The target was an AraC-like protein from Burkholderiaceae.

Target sequence: MDIESFKADLTNTGYQEVLEKTYAPNQFIETHKHPFRARAVITAGEMTISWGAVSREYRVGDIFEIEAGDEHSEQYGPTGATYLVGRKFPA

Starting minibinder sequence: NRQLRPIADKIARVQNAKGDAEVNAEAEIDGETVWIDLKKKGNIYTVELIFRVGSRYGTVTVEAKVSGMTALQAVEEAVKEMRKLQ

Structure prediction before any mutation:
């Protein structure tokens, strides 16, 4: 995974904000939604994102996408996780 | 603050958590839907608001020490900052 290429891709595809987020071991974020589309790459640790009954695990180098308004929850792994996330607000 | 009452249980869960915690919620504030992210990490509350400003979105972020404010107070401070932008 190339962080600079990922950031450039975010900028070139209309993502307005780029943030780094870090979560603690085993942290759980209950079901929620947000007004922005998120696209992120895992840079450390691992996590699982669930959309209702569907879950996907993400490890270093994996990319996740969450549409604006889609409900999801987040389960962080035994060492936590860090990801770099782009946010894209609807017009 | 009556406008925050519907999300008071979520706010309290962050304050009462033994460690790091984060919740996301929506509240109707002054006739607008406001997205609220409230996080406790270490001894710091961080509150992010996202709200409409005309055809665009505005954001506010407030940090407060857990020892100096309740989680509800931290959210209320963020709402005060938002109102200055409207």
């Amino acid at each position: 995974m190339d962080i600079e290429s990922f950031k450039a891709d975010l900028t070139n595809t209309g993502y307005q904000e780029v943030l780094e987020k870090t979560y603690a071991p085993n942290q759980f974020i209950e079901t929620h939604k947000h007004p922005f589309r998120a696209r992120a790459v895992i840079t450390a640790g691992e996590m699982t994102i669930s959309w209702g009954a569907v879950s996907r695990e993400y490890r270093v180098g994996d990319i996740f996408e969450i549409e604006a308004g889609d409900e999801h929850s987040e389960q962080y792994g035994p060492t936590g996780a860090t990801y770099l996330v782009g946010r894209k607000f609807p017009a | 603050n009556r406008q925050l009452r519907p999300i008071a249980d979520k706010i309290a869960r962050v304050q009462n958590a033994k460690g790091d915690a984060e919740v996301n919620a929506e509240a109707e504030i002054d006739g607008e839907t406001v997205w609220i992210d409230l996080k406790k990490k270490g001894n710091i509350y961080t509150v992010e608001l996202i709200f409409r400003v005309g055809s665009r979105y505005g954001t506010v972020t407030v940090e407060a020490k857990v020892s100096g404010m309740t989680a509800l107070q931290a959210v209320e401070e963020a709402v005060k900052e938002m109102r200055k932008l409207q």

All structures and binding outcomes here were computed, and none rests on an experimental measurement.

## Trial 1: Position 48

Changing E to D at position 48 gave a binder predicted to bind more weakly, so the starting design remained the parent sequence. From the binder's third strand, E48 had formed a salt bridge with target R87, despite lying near the like-charged target E17. D48 made no stable contact, probably because its shorter side chain could not reach the arginine.

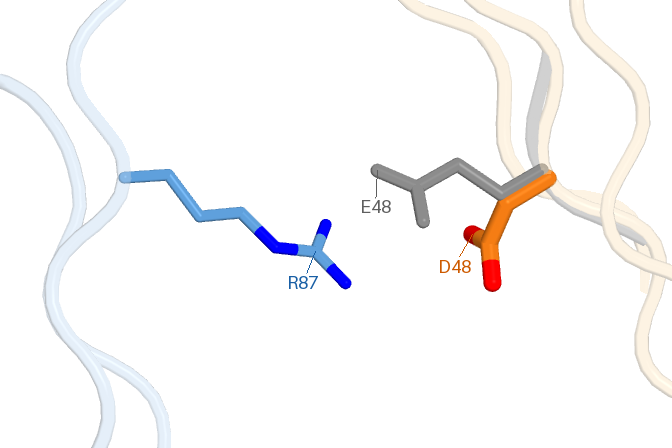
E to D at position 48 beside target R87, with the old side chain in gray, the new one in orange and target residues in blue. Dashes in these pictures mark polar contacts in a single prediction; the text goes by what most predictions agree on, which may be fewer bonds.

## Trial 2: Position 50

With I to K at position 50, predicted binding was essentially unchanged, and the mutation was not kept. I50, also on the third strand, had rested against target P35, F36 and F89. Lysine retained only F89 of these and paired with target E17, while approaching the positive target R87. The new salt bridge may have offset the repulsion and lost packing.

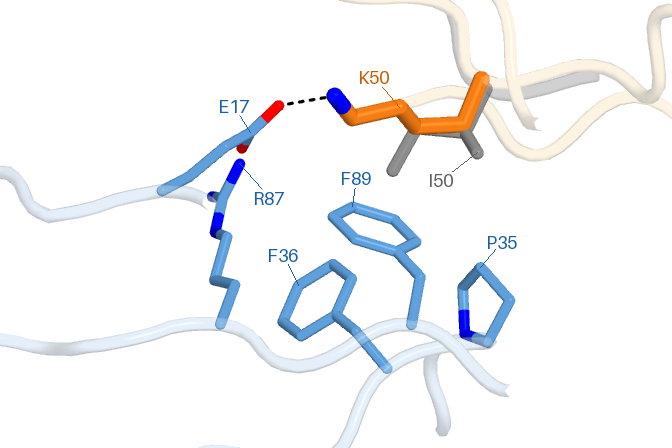
I to K at position 50, with target E17, P35, F36, R87 and F89.

## Trial 3: Positions 24 and 50

A variant combining N to T at position 24 with I to F at position 50 was predicted to bind far more weakly and was dropped. On the first strand, T24 preserved the contact with target H32. F50, however, lost target F36, and binder Y57 lost target F89. The bulky ring may have crowded this patch, although neither mutation was tried alone.

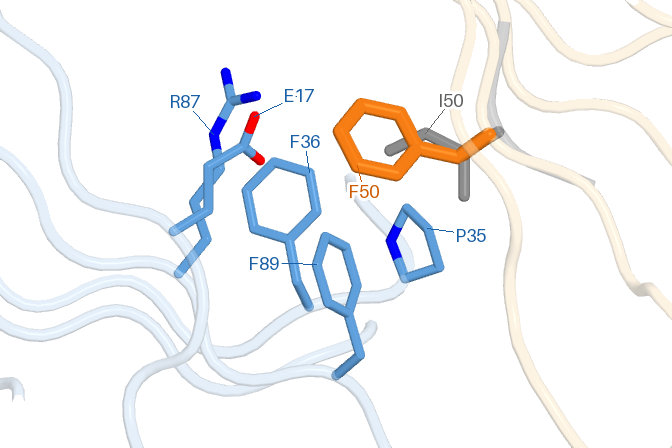
I to F at position 50, with target E17, P35, F36, R87 and F89.

## Trial 4: Position 57

After Y to W at position 57, the binder was predicted to bind more tightly and became the parent sequence. On the fourth strand, Y57 had lain against target F89 and P90. Tryptophan kept both, reached target P35 and hydrogen-bonded to the P90 backbone, while binder R52 gained a hydrogen bond to the backbone of target A91. The indole probably suited this site by offering both a broad face for the target's rings and an NH donor.

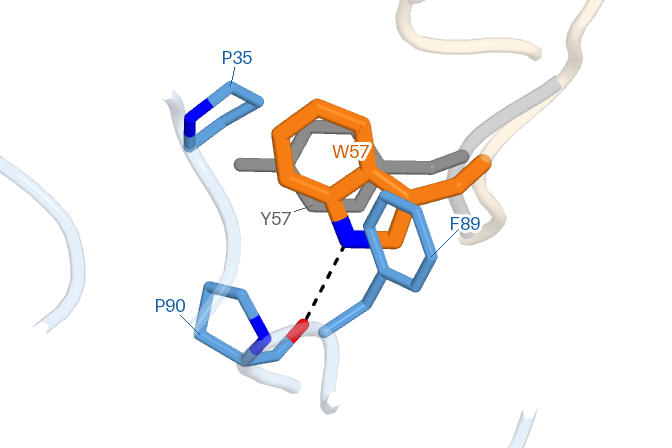
Y to W at position 57, with target P35, F89 and P90.

## Trial 5: Positions 20 and 50

Together, D to R at position 20 and I to R at position 50 left predicted binding about the same, and neither was retained. Binder loop residue R20 met target A24 and hydrogen-bonded to the backbone of target T22, which binder K41 released. R50, like lysine before it, traded packing for a salt bridge with target E17. Gains and losses appeared to cancel.

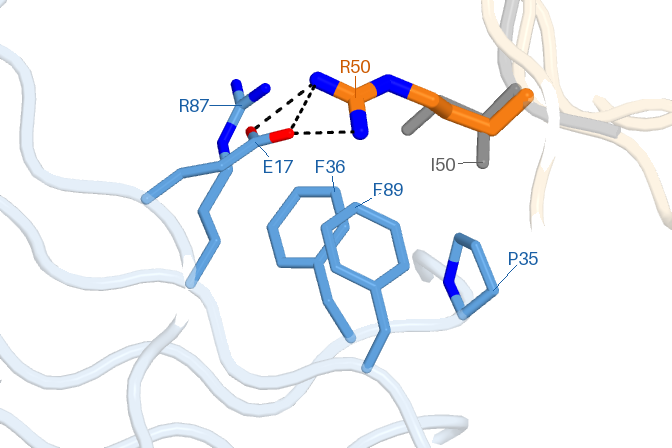
I to R at position 50, with target E17, P35, F36, R87 and F89.

## Trial 6: Positions 50 and 57

With I to V at position 50 and W to V at position 57, the design was predicted to bind much more weakly, and the parent sequence stood. Both positions lost target P35, and V57 also lost target P90. The binder shifted, its E22 moving from target K21 and Y23 to Q27 and I29. Two valines were probably too small to fill the original site.

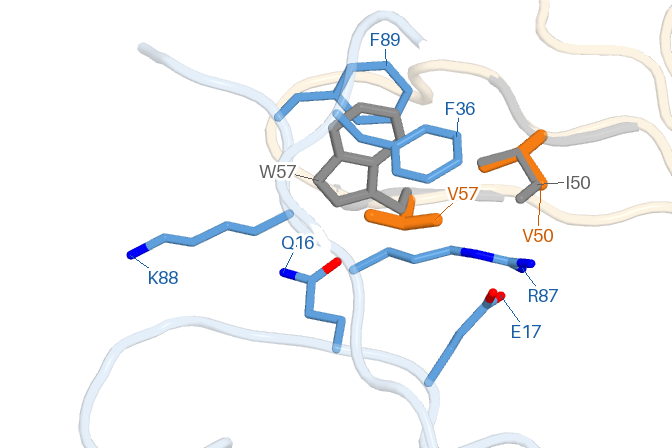
I to V at position 50 and W to V at position 57 near target Q16, F36, R87 and F89, with the old binder overlaid on the new pose.

## Trial 7: Position 48

The mutation E to W at position 48 weakened predicted binding and was discarded. Tryptophan leaned on target K21 but could not replace the salt bridge to target R87. Binder K39 and K41 found new contacts around target T22, while K41 and R52 lost their hydrogen bonds. Added packing apparently did not compensate for the missing charge pair.

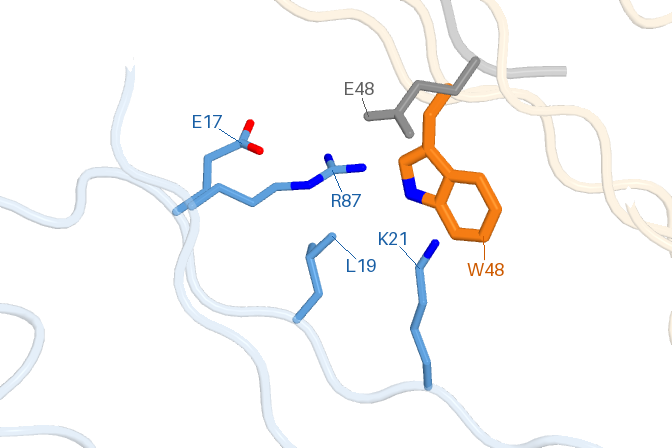
E to W at position 48, with target E17, L19, K21 and R87.

## Trial 8: Positions 35 and 57

Pairing W to Q at position 35 with W to V at position 57 produced a variant predicted to bind far more weakly, which was set aside. On the second strand, Q35 lay against target H34, P35 and F36 but lacked tryptophan's hydrogen bond to the target K33 backbone. V57 again lost target P35 and P90, and the binder shifted as in trial 6, pointing to the shared valine as a likely cause.

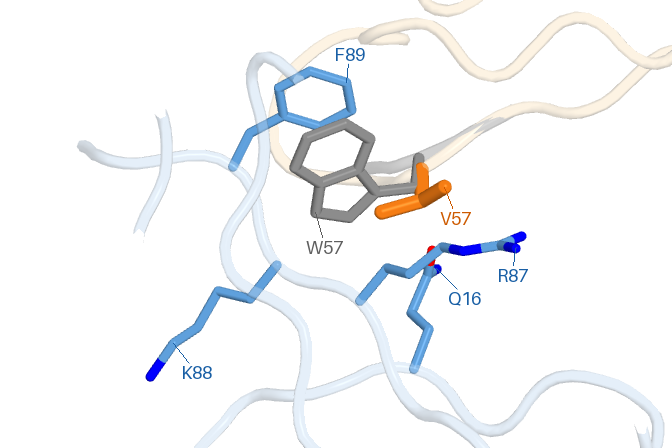
W to V at position 57 near target Q16, R87, K88 and F89, with the old binder overlaid on the new pose.

## Trial 9: Positions 22 and 57

The binder carrying E to L at position 22 and W to L at position 57 was predicted to bind much more weakly and went no further. On the first strand, E22 had formed a salt bridge with target K21 and a hydrogen bond with target Y23, whereas L22 only grazed the surface. L57 kept target F89 but exchanged P35 and P90 for Q16, E17 and R87. Either mutation could have contributed.

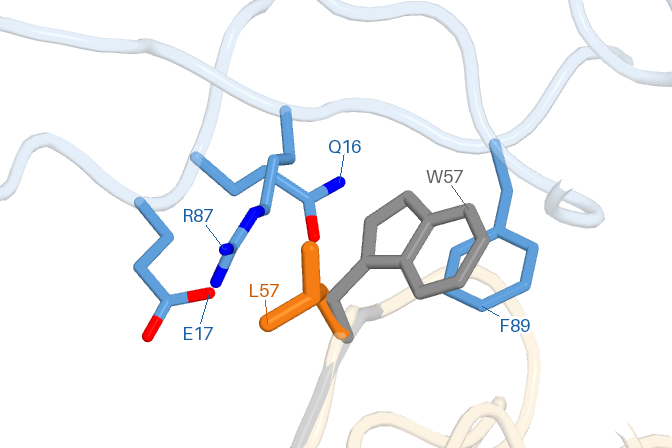
W to L at position 57 near target Q16, E17, R87 and F89, with the old binder overlaid on the new pose.

## Trial 10: Positions 24 and 35

Introducing N to L at position 24 and W to L at position 35 made little difference to predicted binding, so the parent sequence stayed. L24 still touched target H32, and L35 still covered target H34 and P35. The hydrogen bond to target K33 disappeared, suggesting that it was dispensable when this packing survived.

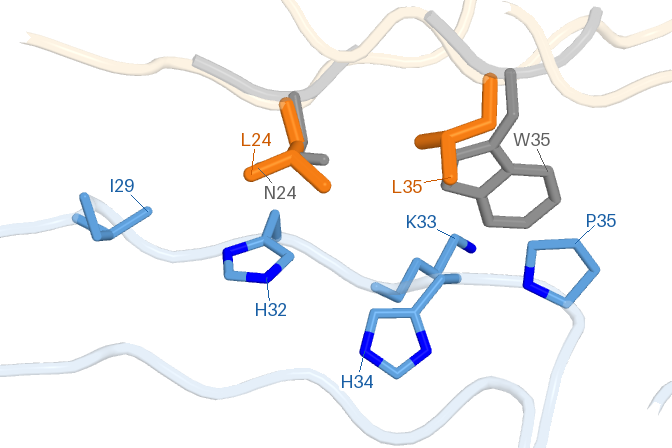
N to L at position 24 and W to L at position 35, with target I29, H32, K33, H34 and P35.

## Trial 11: Position 57

With W to M at position 57 alone, the binder was predicted to bind far more weakly, and tryptophan was retained. Methionine held none of the contacts with target P35, F89 and P90, and binder R52 let go of target A91. A flexible hydrophobic chain seemed a poor substitute for a rigid, flat ring.

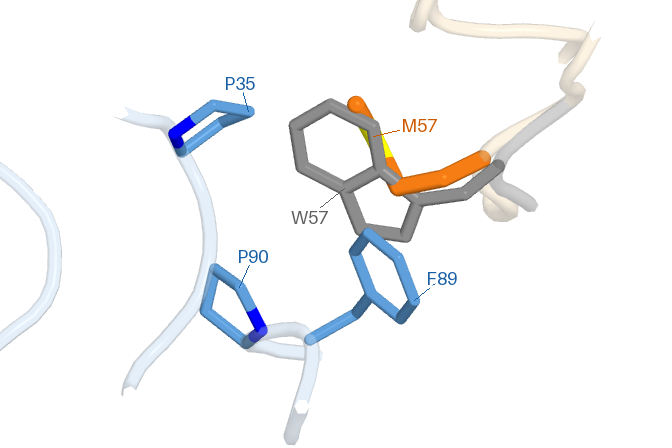
W to M at position 57, with target P35, F89 and P90.

## Trial 12: Positions 37 and 52

A variant with D to N at position 37 and R to L at position 52 was predicted to bind about as tightly as the parent sequence and was not adopted. D37, on the second strand, had only brushed target K21, while R52, on the third, had bonded to target A91. Neither replacement made a lasting contact, so these interactions probably mattered little, though a new salt bridge between binder E26 and target K33 may have compensated.

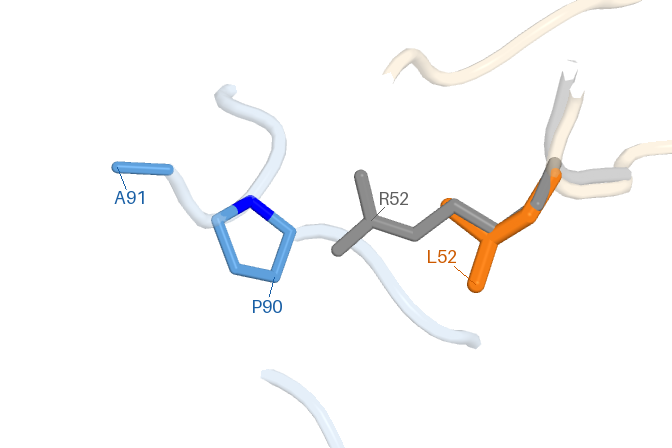
R to L at position 52, with target P90 and A91.

## Trial 13: Position 22

Reversing a charge, E to R at position 22, greatly weakened predicted binding, and glutamate stayed. Arginine preserved the packing and hydrogen bond with target Y23 but placed a positive charge beside target K21, and binder K41 lost its bond to target T22. Repulsion was a likelier cause than the missing salt bridge, which had also vanished in trials 10 and 12 without evident cost.

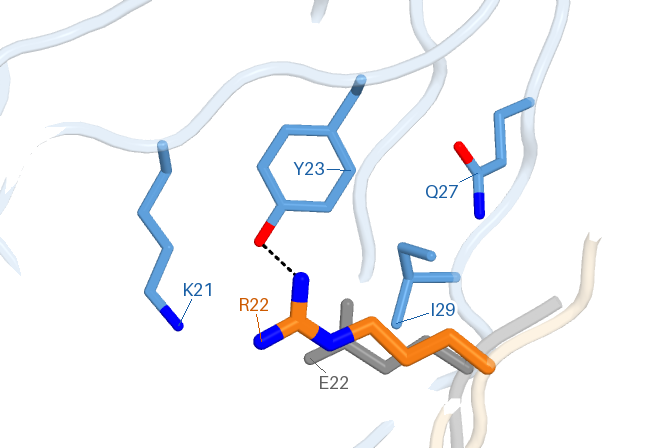
E to R at position 22, with target K21, Y23, Q27 and I29.

## Trial 14: Position 35

Following W to I at position 35, the design was predicted to bind more weakly and was dropped. Isoleucine touched target P35 but lost target H34 and the hydrogen bond to K33. Leucine had kept H34 in trial 10, so isoleucine's branching near the backbone may have fitted this target loop less well.

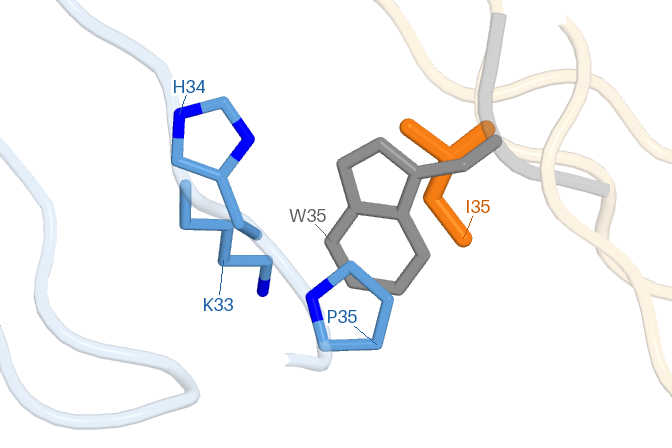
W to I at position 35, with target K33, H34 and P35.

## Trial 15: Positions 48 and 52

Combining E to P at position 48 with R to M at position 52 led to weaker predicted binding, leaving the parent sequence in place. The salt bridge to target R87 and the hydrogen bond to target A91 both disappeared. Earlier trials made position 48 the likelier cause, and proline, lacking a backbone NH, may also have disturbed the strand.

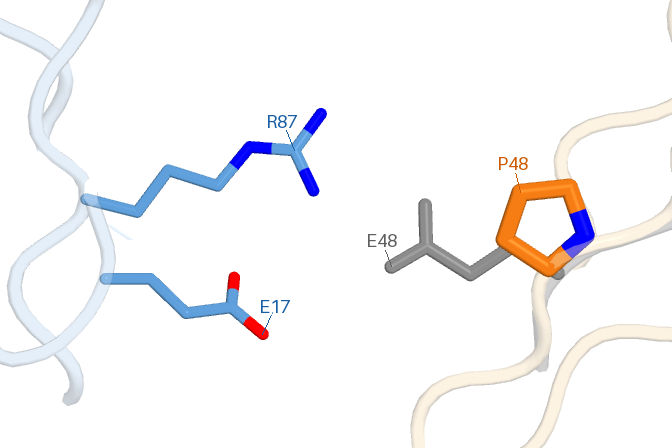
E to P at position 48, with target E17 and R87.

## Trial 16: Positions 37 and 59

With D to S at position 37 and T to S at position 59, the binder was predicted to bind more tightly and became the new parent sequence. Neither serine, on the second and fourth strands respectively, consistently touched the target. Binder E22 gained contact with target I29 and lost its salt bridge to target K21. These contacts did not explain the improvement, and neither mutation could be credited alone.

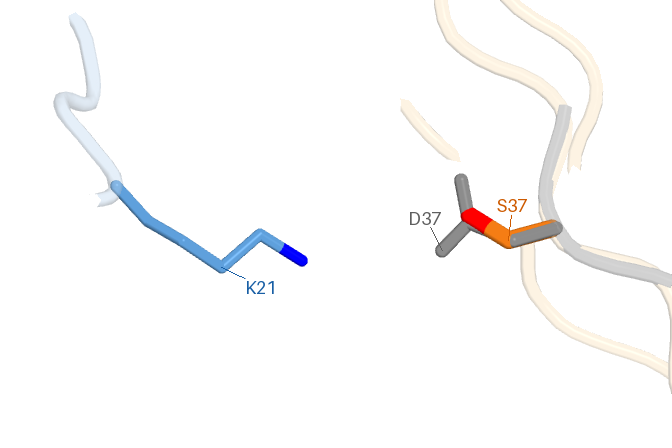
D to S at position 37, with target K21.

## Trial 17: Positions 13 and 57

Changing R to K at position 13 and W to Y at position 57 gave a design predicted to bind more weakly, which was not kept. On the binder's first helix, K13 maintained the salt bridge to target E30. Y57 touched target P35, F89 and P90, but the hydrogen bonds to the target backbone at P90 and A91 were lost. In light of trial 4, the return to tyrosine probably accounted for the decline.

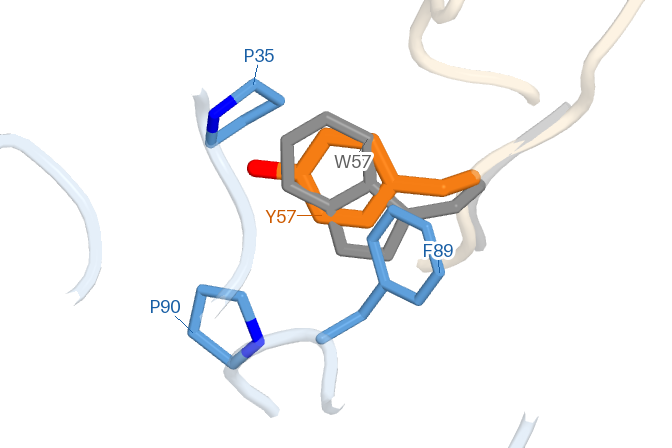
W to Y at position 57, with target P35, F89 and P90.

## What the predictions favored

The best design came from trial 16 and was predicted to bind far more tightly than the start, with a confidently modelled interface. It carried Y to W at position 57, D to S at position 37 and T to S at position 59.

Final sequence: NRQLRPIADKIARVQNAKGDAEVNAEAEIDGETVWISLKKKGNIYTVELIFRVGSRWGSVTVEAKVSGMTALQAVEEAVKEMRKLQ

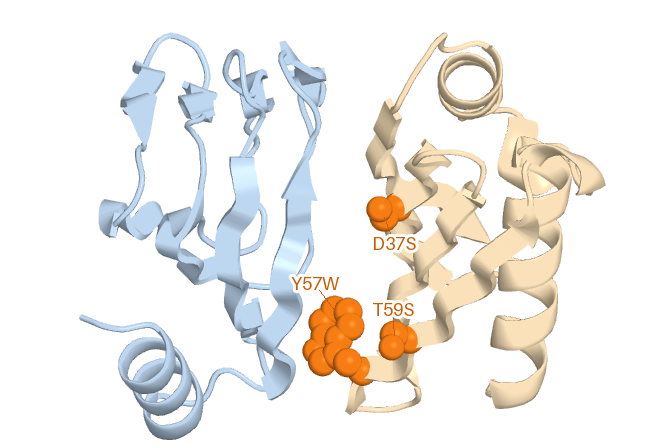
The final complex, with the target in pale blue, the binder in pale orange and side chains that differ from the start as orange spheres.

Above all, the predictions favored a large aromatic residue at binder position 57, against target P35, F89 and P90. Tryptophan, which also bonded to the backbone, ranked above tyrosine. Position 35 suited a side chain covering target H34 and P35, either tryptophan or, alongside L24, leucine. Position 50 accepted isoleucine for packing, or a long positive side chain reaching target E17.

Among the polar positions, glutamate was favored at 48, reaching target R87, and at 22, against target Y23. Either arginine or lysine at 13 paired with target E30. The serines at 37 and 59 were favored as a pair, for no clear structural reason.

The predictions argued against valine, leucine or methionine at 57, isoleucine at 35, arginine at 22, and shortening or removing the acidic side chain at 48. Phenylalanine and valine at 50 also fared poorly, although each was tried only with a second mutation.